# Reviewing a minibinder for a Coriobacteriia DUF2513 protein

The binder covered a mostly helical surface near the C-terminus of a DUF2513 domain-containing protein from Coriobacteriia.

Target sequence: MRDYNLMRNMLVFIGCSDGDLNLVDFQRFGDASAVRGELSRLRQEGLVESSMEFEPSYNNGTAKGLTREGAAFLRDIEDDCAWALMAKTLEDAGLDLSYPLLKKVCETIVERCVMSKIPEI

Starting minibinder, 83 residues: PSDSEKVAAFIASVRASARSPEPFTEEDAKALGRRVAELRQALRNATLEEALEVISALLELLKNHPSASLEQVILRADEILGQ

Predicted starting complex, target first:
């Protein structure tokens, strides 16, 4: 099962970083196996740019930054209040969502959070 | 029934299907899709809490009965909830 908090923490970190990141730079977020798996998944989903060394046959690699899609997704998930609701919903489901579904669910939750702050007429 | 009552009944029905030992067939997914379309107005009017419960129930159903057809129904329901 995907650790969605790990996913978000890594996307935030990559988005805030000025240079290339090695696997060791992510140690604070999880063990090496979990971090490597998440980086591979983010690359496959087209959210993170990386070196070829992240391929399964390589021992080391670099995250070079967010793609345009990755940066857009980060904007959807970076609000802490909305993320608390997103994370609870995703964890309760207990399921690895395909990226297209994950993105749509997160967009909906963010949009509804904004709308909930507008008084009804 | 009110929109909130319609949404509550929908959530209960989806959760019952999610927890049923019976298979969730392609025809069930099509029926759910028609049900979502029939409830468009009620779903658009859903509160934040109701929308989260609808999403959670549909994802529980997908967890227990994975299918591409159901995923497409959930995408449509999610789109309505985001309007």
């Amino acid at each position: 099962m995907r650790d969605y908090n790990l996913m978000r923490n890594m996307l935030v970190f990559i988005g805030c970083s000025d240079g290339d990141l090695n696997l060791v730079d992510f140690q604070r977020f999880g063990d090496a196996s979990a971090v490597r798996g998440e980086l591979s998944r983010l690359r496959q989903e087209g959210l993170v740019e990386s070196s070829m060394e992240f391929e399964p046959s390589y021992n080391n690699g670099t995250a070079k930054g967010l793609t345009r899609e990755g940066a857009a997704f980060l904007r959807d998930i970076e609000d802490d209040c909305a993320w608390a609701l997103m994370a609870k919903t995703l964890e309760d489901a207990g399921l690895d969502l395909s990226y297209p579904l994950l993105k749509k669910v997160c967009e909906t939750i963010v949009e509804r959070c904004v709308m909930s702050k507008i008084p009804e007429i | 029934p009110s929109d909130s009552e319609k949404v509550a009944a929908f959530i209960a029905s989806v959760r019952a299907s999610a927890r049923s030992p019976e298979p969730f067939t392609e025809e069930d997914a099509k029926a759910l899709g028609r049900r979502v379309a029939e409830l468009r107005q009620a779903l658009r009017n859903a509160t934040l809490e109701e929308a989260l419960e609808v999403i959670s129930a549909l994802l529980e159903l997908l967890k227990n009965h994975p299918s591409a057809s159901l995923e497409q129904v959930i995408l449509r329901a999610d789109e309505i909830l985001g309007q």

On the target, L85, A93, L101, V105 and I109 offered nonpolar surface from helices, joined by L95 and L97 from a loop. Among them lay the polar S98 and T108 and the positively charged K104 and R112. The binder faced this surface mainly with its third and fourth helices.

Structures and outcomes alike were computed: each verdict came from rating a predicted interface, not from an experiment. Every variant changed the binder and was compared with the incumbent, the best design up to that point.

## 1. Positions 43 and 82

Changing L to E at position 43 and G to Y at position 82 gave a variant that scored far below the starting design. L43 in helix 2 had grazed target R112, and G82 in helix 4 had grazed target T108 and E111. No reliable complex was predicted afterward, so the new charge and the new bulk both remained suspects.

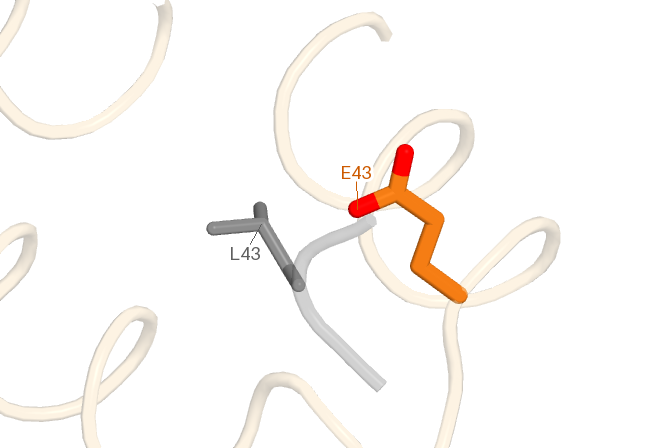
L to E at position 43 is overlaid on the earlier pose, old side chain gray and new orange, with no target residue (otherwise blue) near enough to draw. Each close-up shows one of several predicted models, with close polar atoms joined by dashes; the description keeps to bonds found in a majority of the models.

## 2. Position 48

L to F at position 48 was strongly disfavored by the calculation. This helix 3 leucine had rested against target R112, whose long side chain offers nonpolar surface as well as charge. With phenylalanine the binder could not be placed confidently, suggesting that a broad, rigid ring fitted poorly here despite being hydrophobic.

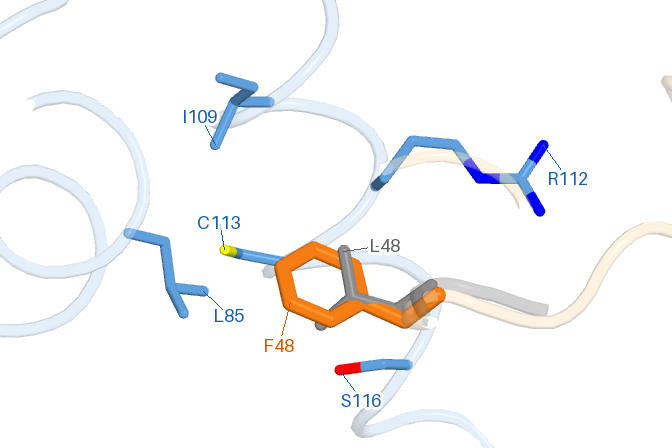
L to F at position 48 is overlaid on the earlier pose beside target L85, I109, R112, C113 and S116.

## 3. Position 68

With A to P at position 68, predicted binding was greatly improved, and this variant became the incumbent. Neither residue at this helix 4 position made a lasting contact with the target, so contacts did not explain the gain. Proline restricts the backbone and often suits the first turn of a helix, so it may have steadied helix 4.

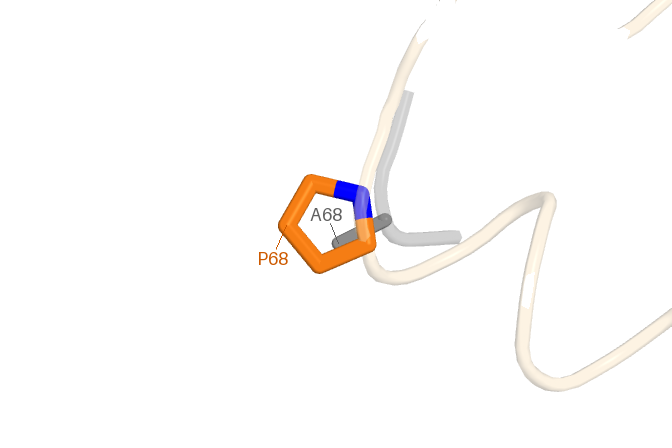
A to P at position 68 is shown, with no target residue near enough to draw.

## 4. Positions 51 and 62

A to G at position 51 together with L to F at position 62 ranked far lower than the incumbent. Both sat in helix 3, where A51 had brushed target R112 and L62 had leaned on target L95. The variant had no dependable binding geometry. Glycine may have loosened the helix, or phenylalanine may have fitted badly against the target loop, but the effects were not separated.

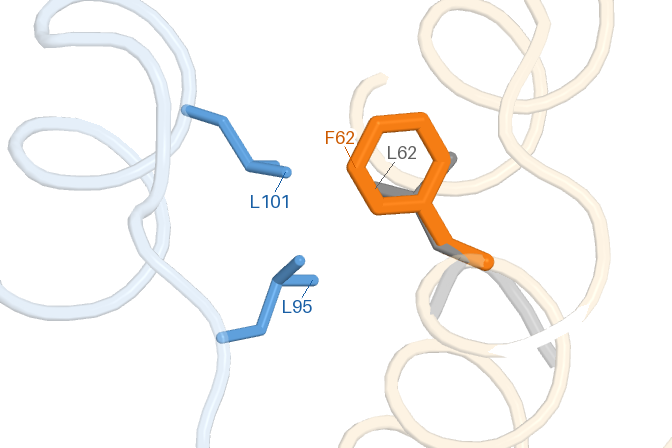
L to F at position 62 is overlaid on the earlier pose near target L95 and L101.

## 5. Positions 44 and 76

The variant with R to K at position 44 and R to Q at position 76 scored above the incumbent and replaced it, so both changes were carried forward with P68. In helix 2, K44 kept the backbone hydrogen bond that R44 had made to target R112. Position 76 in helix 4 had no persistent target contact before or after, while binder I74 newly settled against target L101.

Removing a positive charge might have suited a surface bearing K104 and R112, although neither change could be credited alone.

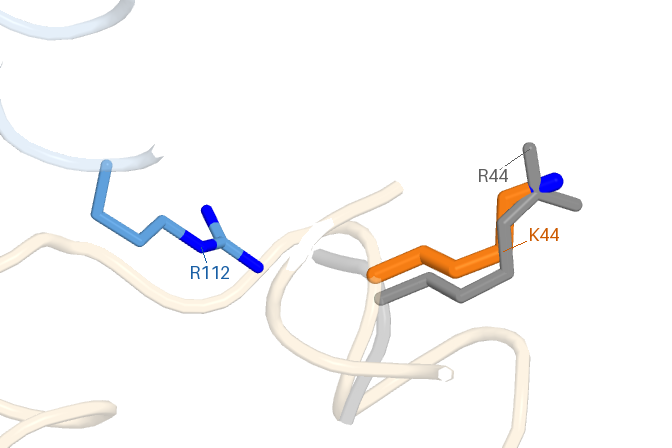
R to K at position 44 is shown with target R112.

## 6. Positions 59 and 81

L to Y at position 59 plus L to F at position 81 was predicted to be very harmful. L59 in helix 3 had nestled against target A93 and L97, and L81 in helix 4 had made a backbone hydrogen bond to target R112. The new complex was too uncertain to read. A large ring with a hydroxyl may have suited the nonpolar patch at 59 poorly, but F81 could also have contributed.

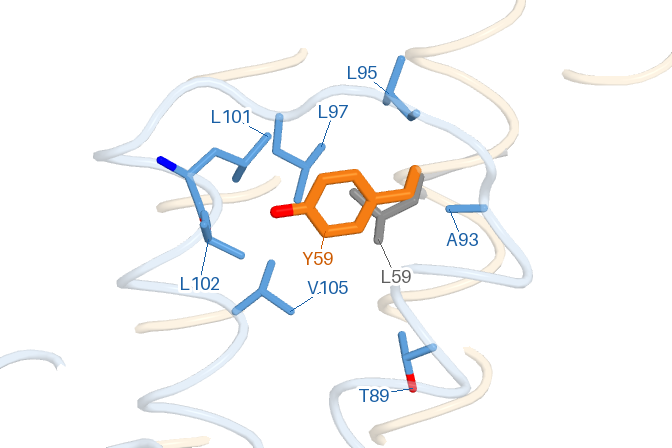
L to Y at position 59 is overlaid on the earlier pose among target residues including A93, L95, L97 and V105.

## 7. Positions 62 and 78

After L to H at position 62 and D to L at position 78, predicted binding was essentially unchanged, and the incumbent stayed. H62 kept the contact with target L95 and also reached L101. In helix 4, L78 lost aspartate's side-chain hydrogen bond to target T108 but retained the backbone bond and the packing against K104, V105 and T108.

Binder I55 shifted from target V105 to I109, binder L59 gained target V105, and binder I74 left target L101. The aspartate's hydrogen bond thus appeared dispensable, or was offset by repacking.

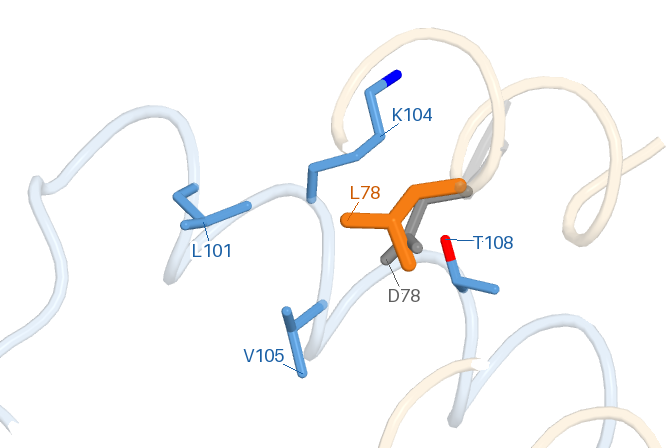
D to L at position 78 is shown with target L101, K104, V105 and T108.

## 8. Positions 78 and 79

D to E at position 78 with E to Q at position 79 scored far below the incumbent. D78 had lain against target K104, V105 and T108, and E79 had formed a salt bridge with K104. Now E78 hydrogen-bonded to target S98 and touched L101, while Q79 met target P100. Binder L59 and I74 lost their contacts with target L97 and L101, respectively.

Two chemically modest changes had therefore moved helix 4 onto different partners. Neutralizing E79 may have released an anchor, though the longer side chain at 78 was an alternative cause.

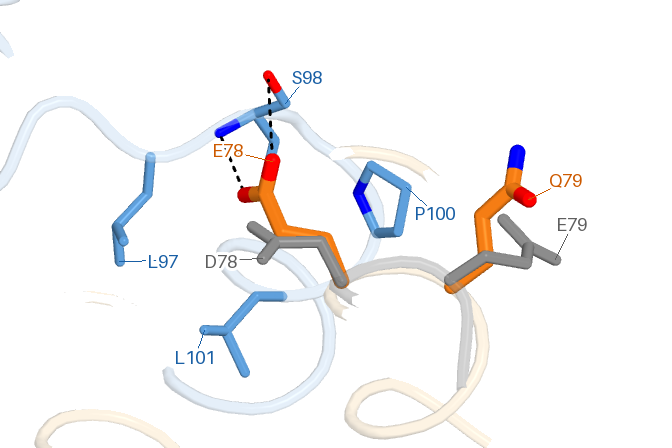
D to E at position 78 and E to Q at position 79 appear with target L97, S98, P100 and L101, the old binder overlaid on the new pose.

## 9. Positions 78 and 81

D to S at position 78 and L to Q at position 81 were predicted to be harmless together, but were not kept. The shorter S78 retained packing against target K104 and the backbone bond to T108, giving up its other contacts. Q81 preserved the backbone bond to target R112, and binder L48 gained contact with target C113. Backbone bonds need no particular side chain, which may explain the tolerance.

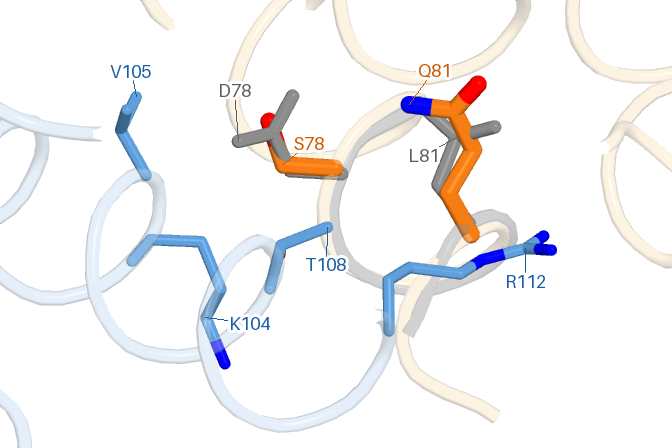
D to S at position 78 and L to Q at position 81 are shown with target K104, V105, T108 and R112.

## 10. Position 75

L to I at position 75 ranked about level with the incumbent, which was retained. Both isomers lay against target L101 and K104 from helix 4, and binder E71 added a contact with L101. Either branching pattern seemed able to cover the target leucine and the lysine's hydrocarbon stem.

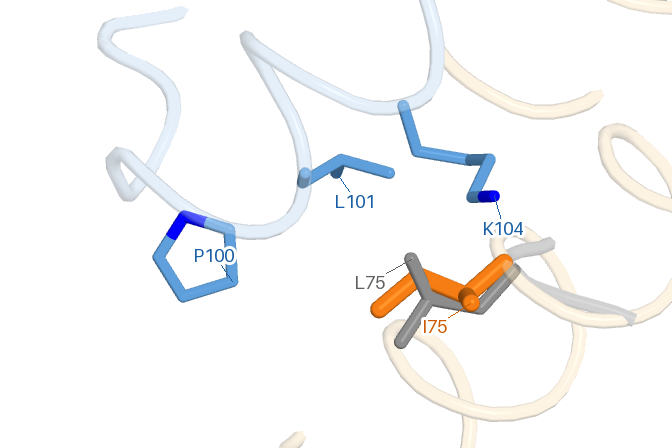
L to I at position 75 is shown with target P100, L101 and K104.

## 11. Positions 55 and 81

Combining I to V at position 55 with L to N at position 81 left predicted binding about the same, and neither change was adopted. The smaller V55 in helix 3 still reached target V105 and T108. Binder positions 81 and 44 lost their backbone bonds to target R112, and binder D78 lost its packing on target V105 and its backbone bond to T108.

New contacts may have compensated: binder L48, L59 and L75 met target C113, V105 and P100, respectively.

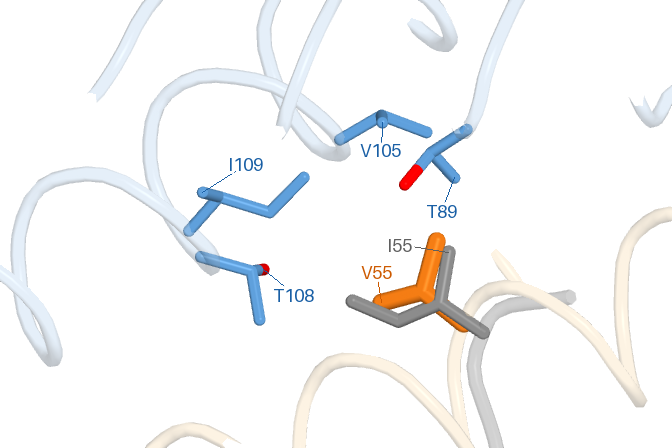
I to V at position 55 is shown with target T89, V105, T108 and I109.

## 12. Positions 48 and 79

L to E at position 48 paired with E to I at position 79 sharply reduced predicted binding. The changes replaced the leucine lying against target R112 and the acid that paired with target K104. No trustworthy arrangement emerged, and this variant alone could not show which loss mattered more.

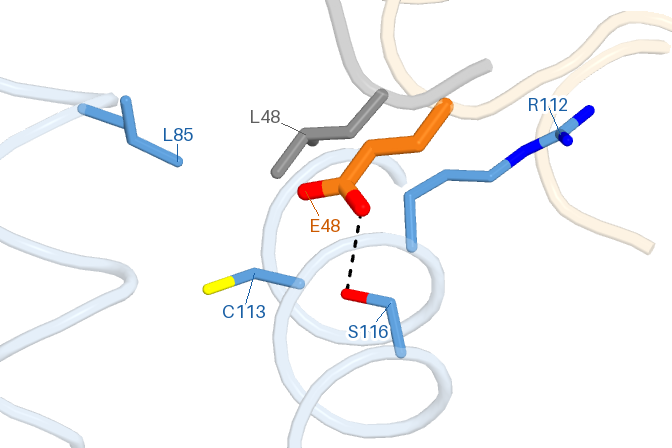
L to E at position 48 is shown with target L85, R112, C113 and S116.

## 13. Position 82

G to R at position 82 ranked far lower than the incumbent. Where glycine had only skimmed the target, arginine pressed against E107, T108 and E111 and hydrogen-bonded to T108. It also brought its positive charge close to target K104. Binder L43 and K44 lost their backbone bonds to target R112, and binder I55 lost target T108. Repulsion and displacement apparently outweighed the added contacts.

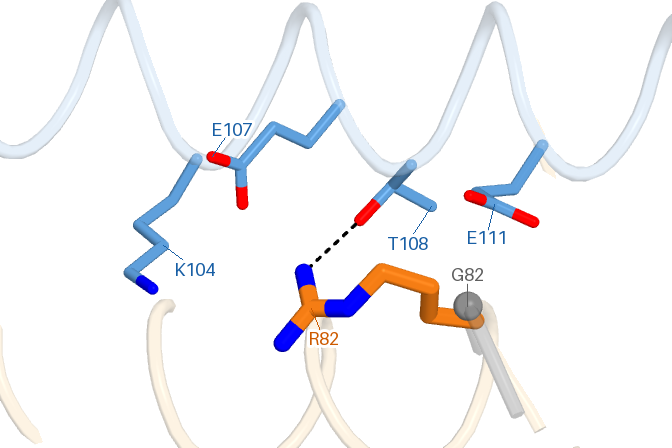
G to R at position 82 is shown with target K104, E107, T108 and E111.

## 14. Position 48

On its own, L to E at position 48 was heavily disfavored by the calculation. An acid might have been expected to pair with target R112, but E48 made only glancing contact with R112 and S116. The leucine's packing was gone, and binder D78 lost target V105. Taken with the phenylalanine result, this suggested that position 48 needed both nonpolar character and a leucine-like shape.

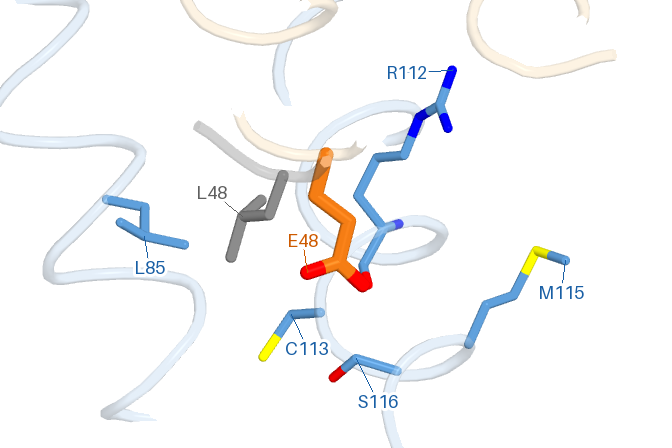
L to E at position 48 is shown with target L85, R112, C113, M115 and S116.

## 15. Positions 74 and 82

I to V at position 74 alongside G to A at position 82 scored far below the incumbent. In helix 4, the shorter V74 scarcely reached target L101, against which isoleucine had packed. A82 added contact with target T108, while binder K44 lost its backbone bond to target R112. Even a methyl group may have been too much at 82, but thinner packing at 74 was also plausible.

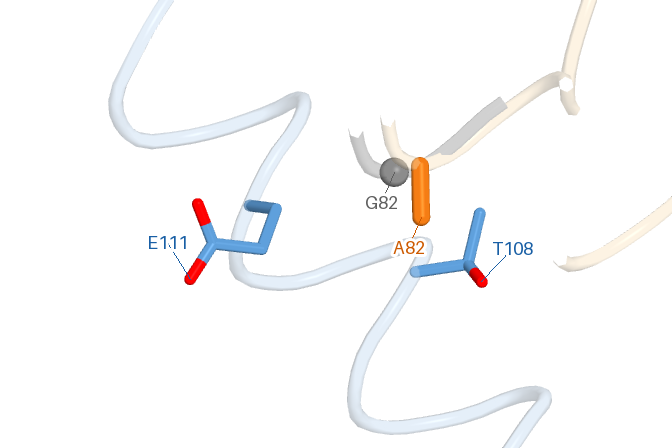
G to A at position 82 is shown with target T108 and E111.

## 16. Positions 63 and 71

With K to M at position 63 and E to K at position 71, predicted binding was greatly reduced. K63 in helix 3 had lain against target L95, and E71 in helix 4 had lightly touched target S98 and L101. The variant's placement was uncertain, leaving no contacts to explain the result. Reversing the charge at 71 may have been unfavorable near a positive surface, but it was not tested alone.

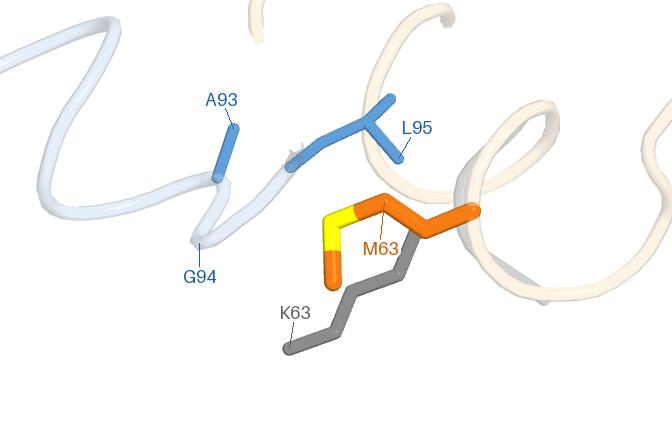
K to M at position 63 is overlaid on the earlier pose beside target A93, G94 and L95.

## The resulting design and the target's preferences

Variant 5 was the best design overall and ranked far higher than the start. It carried R to K at position 44, A to P at position 68 and R to Q at position 76.

Final sequence: PSDSEKVAAFIASVRASARSPEPFTEEDAKALGRRVAELRQALKNATLEEALEVISALLELLKNHPSPSLEQVILQADEILGQ

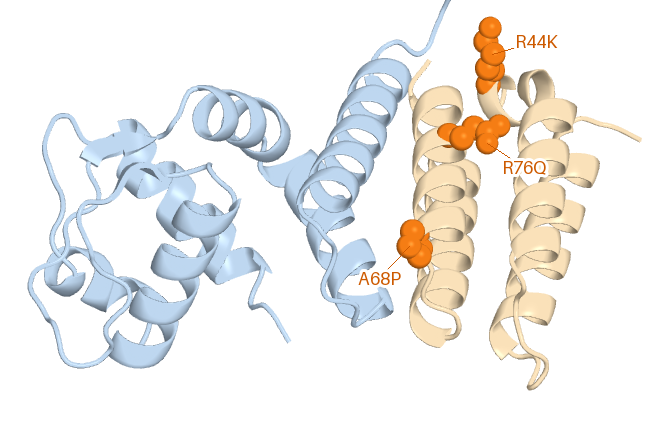
The final complex is shown with the target pale blue, the binder pale orange and the side chains that differ from the start as orange spheres.

The predictions favored an aliphatic binder face: L48 on target R112, L52 on L85 and I109, I55 on V105 and T108, L59 on A93 and L97, and I74 and L75 on L101. Binder L62 and K63 covered target L95. Around this face, binder positions 43, 44, 46 and 81 made backbone hydrogen bonds to target R112, binder D78 bonded to target T108, and the acidic binder E79 paired with target K104. The gains came from outside the packed face, through proline at 68 and the combination of K44 and Q76.

The calculation tolerated isoleucine at 75 and, within paired changes, valine at 55, histidine at 62, leucine or serine at 78, and glutamine or asparagine at 81. It most clearly disfavored phenylalanine or glutamate at 48 and arginine at 82. Every variant that replaced G82 or E79, or introduced phenylalanine or tyrosine, ranked far lower, although most carried a second change. On that evidence, the predictions favored keeping leucine at 48, an acid at 79 and glycine at 82, and avoiding large aromatic rings along this face.